The target was a DUF2087 domain-containing protein from Actinomycetes, and the sequence used may represent just one domain of it. Its binding site combined a proline-rich loop and the adjoining helix in the N-terminal part with a run of loops and helices near the C-terminus, offering a mix of nonpolar side chains, acidic groups and exposed backbone.

Target sequence: MTDDKDFKAIVRARMRETGQRYTAARADLLAPPDGPVPQTPPPEHDEAYAAAHREHRRVVDRFFDGERLVSIPVKRKVRASILLELVALFEPGRRYSEPEVNHEILGRVHEDYAYLRRELVNYGYLHRDSGIYWLPSWPPLRDAAWGQELPEWEAVWLPGYLAGTERRR

Starting minibinder, 86 residues long: MSDRELIRIALEGDFEARDAALRELVRRYVERYGVSASEEELDEAFEYVAFRAFPGNADGYASFPSGVLLVAFENVLKAFFERRRR

The predicted pose of the binder on its target:
Amino acid sequence: MTDDKDFKAIVRARMRETGQRYTAARADLLAPPDGPVPQTPPPEHDEAYAAAHREHRRVVDRFFDGERLVSIPVKRKVRASILLELVALFEPGRRYSEPEVNHEILGRVHEDYAYLRRELVNYGYLHRDSGIYWLPSWPPLRDAAWGQELPEWEAVWLPGYLAGTERRR
Amino acid sequence: MSDRELIRIALEGDFEARDAALRELVRRYVERYGVSASEEELDEAFEYVAFRAFPGNADGYASFPSGVLLVAFENVLKAFFERRRR
């Protein structure tokens, strides 16, 4: 068993590692072993995520009239942002028939649902085989041919969404 | 060496440099976020990032700022560790 003196030294070591005050560091050390991962992301992480999110929202707000898509972007990169908004309609781990995919897309899109279904597949956001569709377990691989054709939101949001650790939007 | 420099090496370096940079970034992630991981789990996390997700096949992301790449890298690792809890 650790002496009280040794325990205080351990708490002070944690203070140096985390920047916490003594009481907070002590509480962390006494917390149950299955406690959460308690971290604030680096400042650059917060800023980059927030900037990517703001840009995504800006594009969405331009091309959706509230709930409905009103025009399809011509630029491939901007279209990817619209497609990412549609990805959020699908549940990771669930399989869909083509009518079910169309039904989900029709909730946000009127006339161009079949085109957008094909684009979801072409961009690698939705996989299809033998009439069945599903979200892949991993983000699509992006070789150099995709250079500058992708929104930052894909990189920062999609992995977590597909793994079930991010929420819609 | 900074995380920014490491993520650039991981994207642009030769095989050995990329390997070392990714392993160091995984180690820093685990330490920064207090993740409990054995040496075997660290190897698994490295392989997950290097072969199956971002940035090991992310040449299409080369134009992104290093900060964006670091966020993407950390989100891939977060997904890895959270899947293992299931």

In the starting complex, the binder met this site mainly through helix 4 and the loop leading into it, with further contacts from helices 2 and 3. Every structure and every effect on binding described here came from computation, not from an experiment. Each trial made a swap in the baseline, meaning the best design up to that point, which at first was the starting design.

With Y61R, predicted affinity for the target fell sharply. Binder Tyr61, in the loop before helix 4, had rested against target Arg142, Leu150 and Ala155 and hydrogen-bonded to Glu154. The arginine variant could not be placed reliably. Although arginine can pair with glutamate, it probably made a poor substitute for the flat ring, and it brought positive charge close to target Arg142.

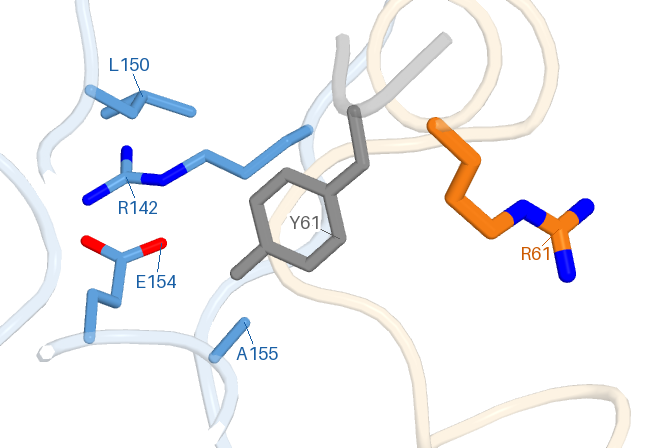
Y61R laid onto the earlier pose, with the old side chain in gray, the new one in orange, and target Arg142, Leu150, Glu154 and Ala155 in blue. These views use one predicted model apiece and draw its polar contacts as dashes; the discussion ignores those that don't recur across predictions.

The F64K variant was predicted to engage the target far less strongly than the baseline did. In the same binder loop, Phe64 had covered target Leu150, Pro151 and Glu152, and with lysine there no trustworthy complex emerged. A possible salt bridge to the glutamate apparently could not replace an aromatic face lying on leucine and proline.

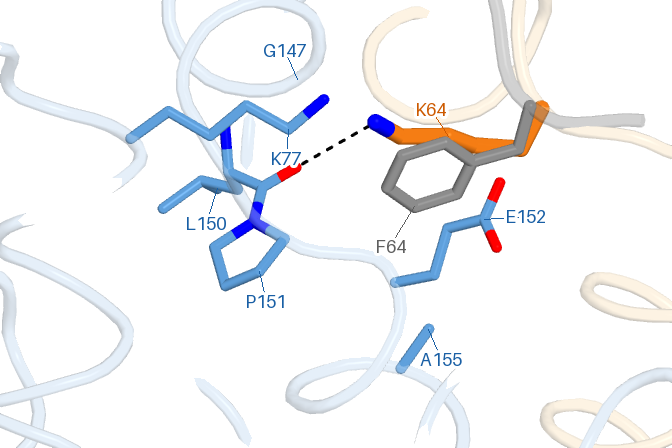
F64K shown with target Leu150, Pro151, Glu152 and Ala155.

The computed consequence of A72I was greatly weakened binding. Ala72, on binder helix 4, had sat against target Ala155, whereas the isoleucine variant found no convincing position on the target. Contact between alanines implies a close approach of the backbones, so the branched side chain probably had too little room.

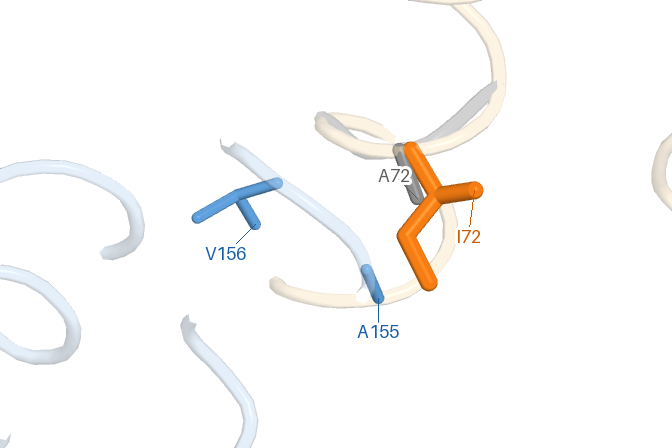
A72I superimposed on the earlier pose, beside target Ala155 and Val156.

As I read the prediction, L70V was a non-event for binding. Neither leucine nor valine at this helix 4 position kept up a contact with the target, which may explain why the shorter side chain was tolerated. The hydrogen bond from binder Arg86 to the backbone of target Ala163 disappeared at no evident cost. Having brought no gain, the swap was not kept.

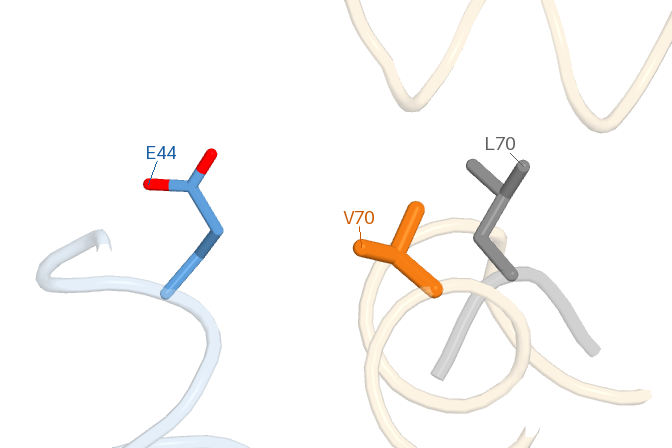
L70V shown with target Glu44.

In the event of G60R, expected affinity dropped steeply. Gly60, in the binder loop, had hydrogen-bonded through its backbone to the backbone of target Arg142 and Asp143. With arginine, the binding arrangement became uncertain. Glycine allows both close approach and unusual backbone angles, and this pairing of main chains may have depended on either property.

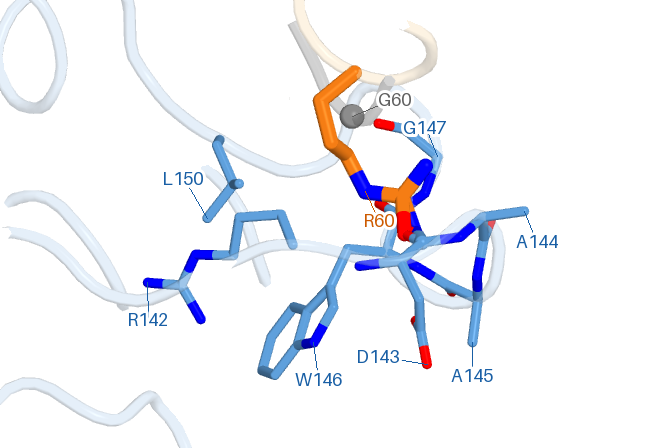
G60R alongside the target stretch from Arg142 to Gly147, and Leu150.

The A53L variant bound much less strongly in the model than the baseline did. Position 53, on binder helix 3, had no lasting target contact before or after, yet the binder moved. Its Phe51 reached target Leu141 and its Arg52 hydrogen-bonded to the backbone of target Pro139, while its Tyr33 and Arg83 lost their packing against target Gln39 and Ala163, respectively. Direct contacts did not explain the loss, though leucine may have disturbed the binder's own fold.

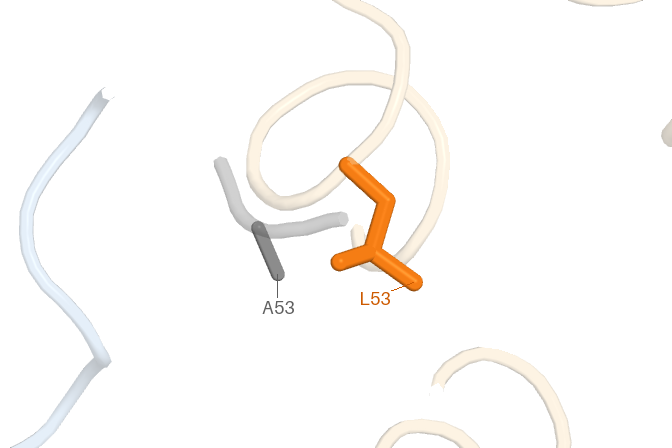
A53L with the old binder laid onto the new pose and no target residue near enough to draw.

The predicted result of V71N was weakened binding. Val71, on binder helix 4, had nestled among target His45, Tyr49 and Val156, where the two parts of the site met. Asparagine still touched Tyr49 and Val156 and hydrogen-bonded to the His45 backbone, but binder Arg83 and Arg86 lost their bonds to the target backbone at Ser137 and Ala163. The new bond probably did not repay the cost of taking an amide out of water.

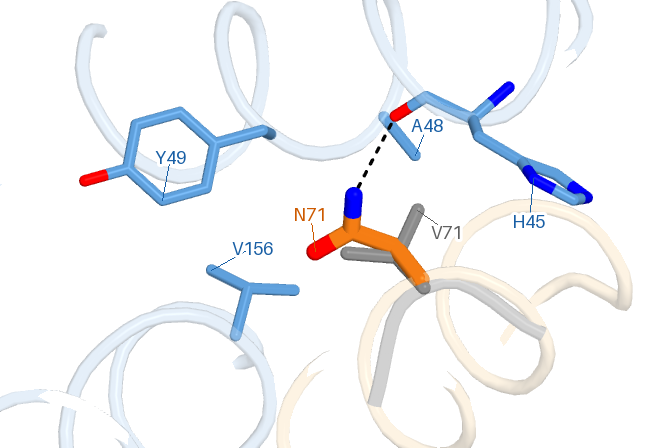
V71N among target His45, Ala48, Tyr49 and Val156.

On the computed evidence, P65F was a large loss for binding. Pro65, in the binder loop, had only grazed target Glu152, yet the phenylalanine variant had no well-defined placement. So slight a contact hardly accounted for the result. Proline may have held the loop in shape, or the bulky ring may not have fitted.

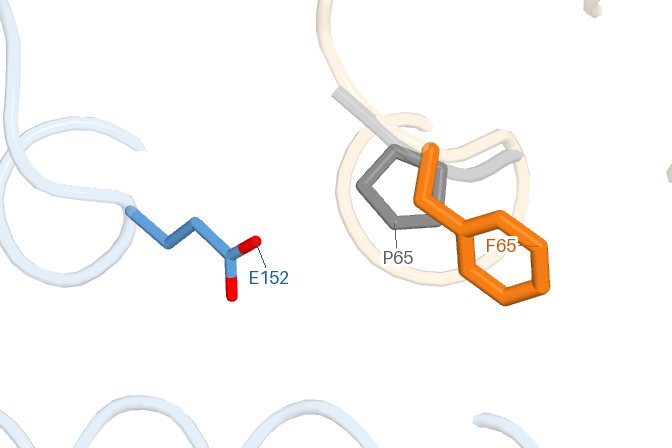
P65F overlaid on the earlier pose, near target Glu152.

With N75D, modelled affinity decreased greatly. Asn75, on binder helix 4, had hydrogen-bonded to the backbone of target Val156, and the aspartate variant gave no dependable complex. The two residues are almost the same shape, which pointed to chemistry as the cause: an amide can donate a hydrogen bond to a backbone carbonyl, whereas a carboxylate cannot and is costly to bury.

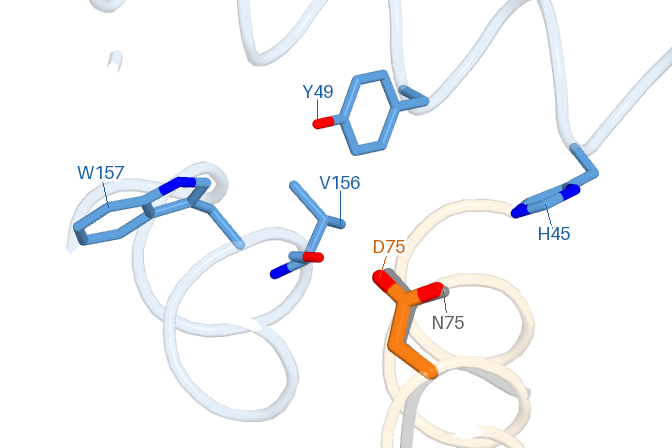
N75D laid onto the earlier pose, with target His45, Tyr49, Val156 and Trp157.

The V71Q variant was computed to hold the target far more weakly than the baseline did. Where binder Val71 had bridged target His45, Tyr49 and Val156, glutamine left the whole docking geometry in doubt. Together with V71N, this suggested a preference for a compact nonpolar side chain, with the longer amide perhaps adding crowding to the penalty for polarity.

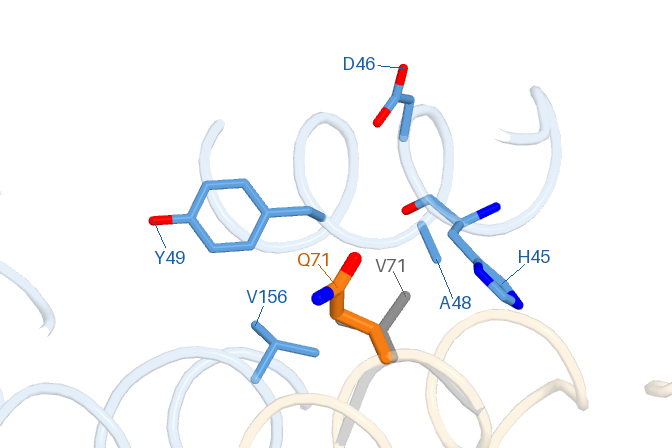
V71Q surrounded by target His45, Asp46, Ala48, Tyr49 and Val156.

The expected consequence of G60N was severely weakened binding. The backbone pairing of binder Gly60 with target Arg142 and Asp143 gave way to a complex too uncertain to interpret. Asparagine can often stand in for glycine in turns, so its poor showing alongside arginine suggested that this spot had little tolerance for a side chain.

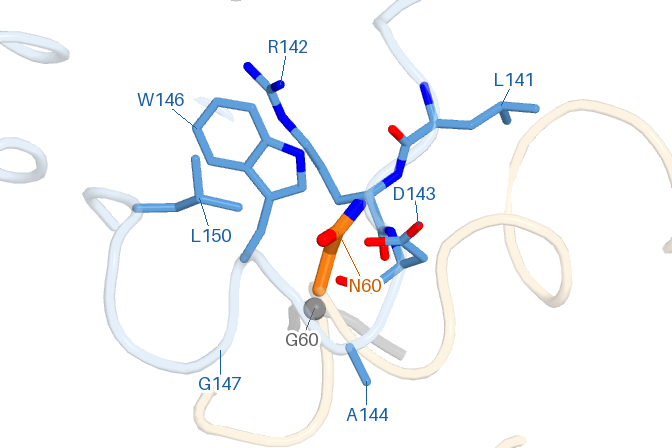
G60N set on the earlier pose, with target Leu141, Arg142, Asp143, Ala144 and Trp146.

I took the prediction for S63K as a loss for binding. Binder Ser63, in the loop, had just brushed target Gln148, and lysine lay more fully against it. The binder also shifted, bringing its Met1 against target Ile10 and Leu29 and its Asp14 into a salt bridge with target Arg16. In exchange, binder Arg32, Tyr33 and Arg86 let go of target Pro42, Gln39 and Ala163, respectively. The new contacts apparently did not compensate, although no single cause stood out.

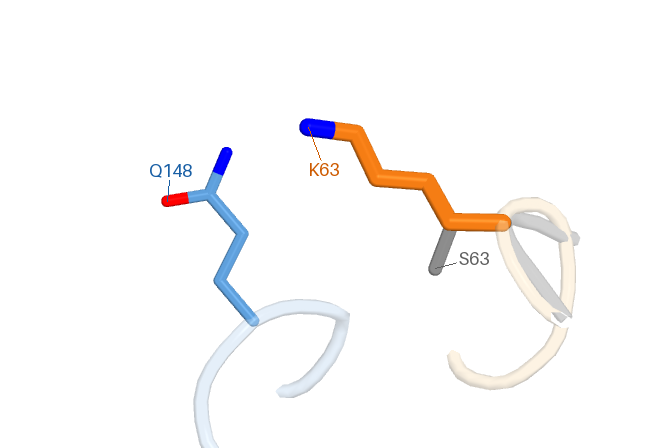
S63K beside target Gln148, with the old binder laid onto the new pose.

In the event of V68S, predicted affinity fell a long way. Val68, on binder helix 4, had leaned on target Glu152, and the serine variant could not be positioned with any certainty. A charged neighbour does not necessarily call for a polar partner. Valine probably covered the hydrocarbon stem of the glutamate, which the smaller, polar serine would do poorly.

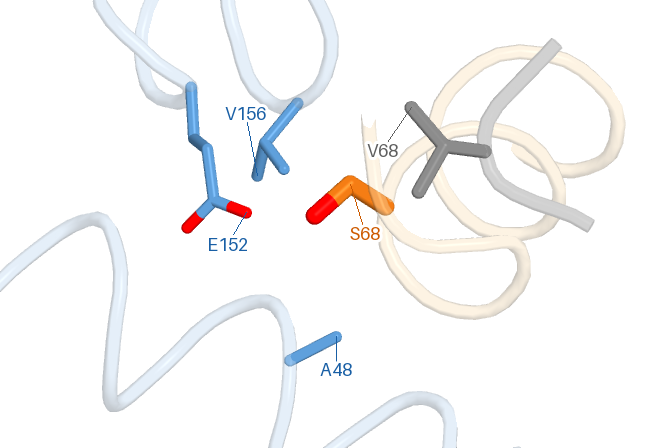
V68S shown with target Ala48, Glu152 and Val156.

The A72D variant engaged the target much less strongly than the baseline did, according to the calculation. No credible binding mode replaced the one in which binder Ala72 met target Ala155. Since nonpolar isoleucine and charged aspartate both fared badly, size was the simplest shared explanation, and repulsion from nearby target Glu152 may have added to it here.

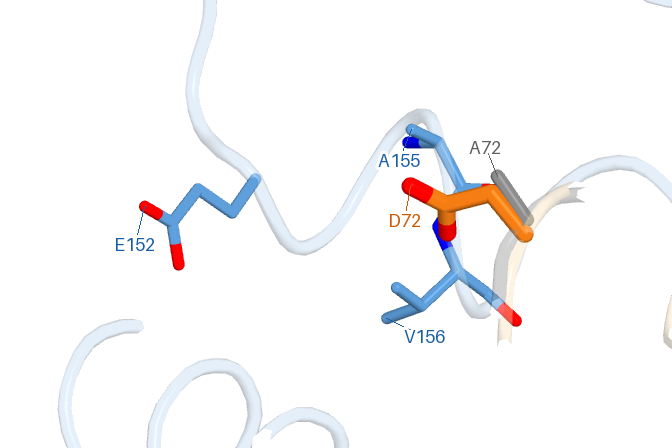
A72D superimposed on the earlier pose, with target Glu152, Ala155 and Val156.

The modelled effect of R86G was weaker binding. Arg86, at the binder's C-terminus, had hydrogen-bonded to the backbone of target Ala163, while glycine made no persistent contact. The binder repositioned, so that its Ala20 met target Ile10, its Arg23 formed a salt bridge with target Asp6, and its Arg83 came away from target Ala163. The missing hydrogen bond was unlikely to be the whole explanation, because L70V had shed it without penalty.

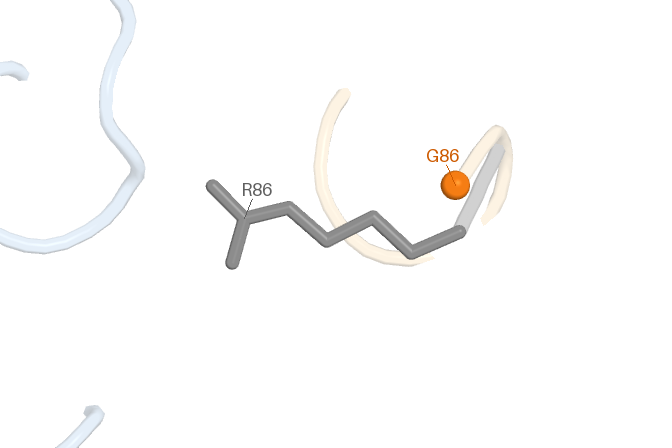
R86G with the old binder overlaid on the new pose and no target residue within drawing range.

Judging by the prediction, Y48F was a gain for binding. On binder helix 3, both the old tyrosine and the new phenylalanine lay against target Trp138. The pose adjusted so that binder Ala79 also met Trp138 and binder Met1 reached target Ile10, while binder Arg32 and Tyr33 left target Pro42 and Gln39. Removing the hydroxyl may have allowed snugger nonpolar packing around the tryptophan. This variant became the baseline.

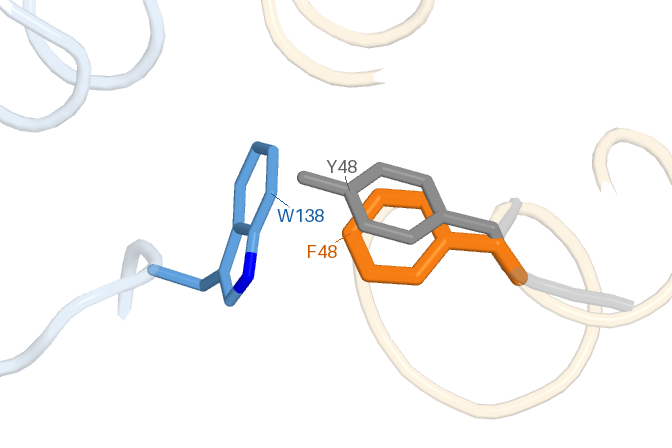
Y48F next to target Trp138, with the old binder laid onto the new pose.

With Y61M added to that baseline, computed affinity decreased sharply. Binder Tyr61 had been in contact with target Arg142, Leu150, Glu154 and Ala155, including its hydrogen bond to Glu154, and the methionine variant had no reliable orientation on the target. Methionine, like arginine, is flexible and lacks the phenolic ring, so the position seemed to need the ring, the hydroxyl or both. Tyrosine was retained.

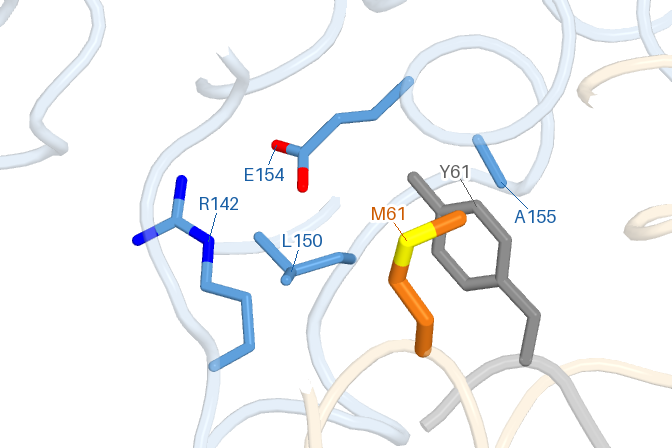
Y61M among target Arg142, Leu150, Glu154 and Ala155.

The V76H variant was predicted to engage the target more strongly than the baseline did. Val76, on binder helix 4, had touched target Pro159, and histidine kept that contact while extending to target Pro139. The pose shifted, and binder Met1 parted from target Ile10. Aromatic rings often sit well on proline, so the imidazole probably helped by spanning a gap that valine could not. The swap was carried forward.

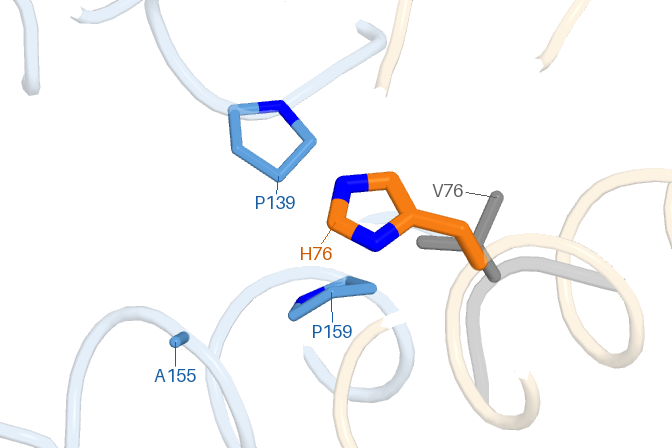
V76H shown with target Pro139, Ala155 and Pro159.

The best design overall was Y48F+V76H, which had a confidently modelled interface and was predicted to bind far better than the starting design. Its sequence was: MSDRELIRIALEGDFEARDAALRELVRRYVERYGVSASEEELDEAFEFVAFRAFPGNADGYASFPSGVLLVAFENHLKAFFERRRR

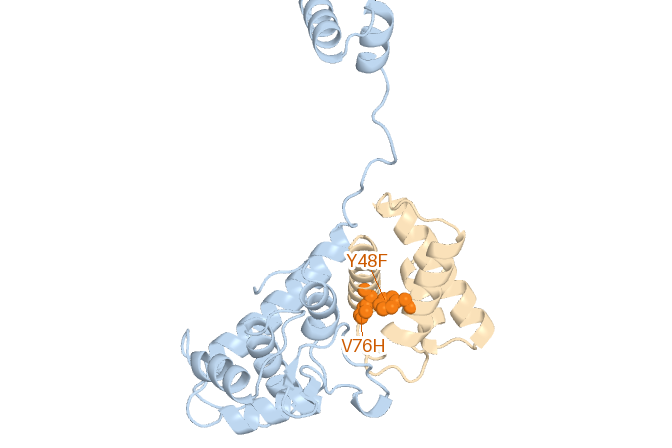
The whole final complex, with the target in pale blue, the binder in pale orange, and the side chains that differ from the start as orange spheres.

The final model preserved the central contacts of the loop and helix 4. It also showed a salt bridge from binder Arg4 to target Glu44, a hydrogen bond from binder Glu74 to target His45, and bonds from binder Arg83 to the target backbone at Ser137 and Leu162. No trial tested those binder residues directly.

Overall, the predictions favored a binder loop with Gly60 pairing with the target backbone at Arg142 and Asp143, aromatic Tyr61 and Phe64 covering the surface around target Leu150, and Ser63 and Pro65 left in place. On binder helix 4, they favored compact nonpolar residues at 68 and 71, a side chain as small as alanine at 72, and a neutral amide at 75 for the backbone of target Val156. The predicted gains came from rings: phenylalanine at binder position 48 against target Trp138, and histidine at 76 against target Pro139 and Pro159. The predictions argued against adding bulk at binder positions 53, 60 or 72, replacing the loop's aromatic rings with flexible chains, putting polar groups at 68 or 71, placing an acid at 72 or 75, and trimming Arg86 to glycine.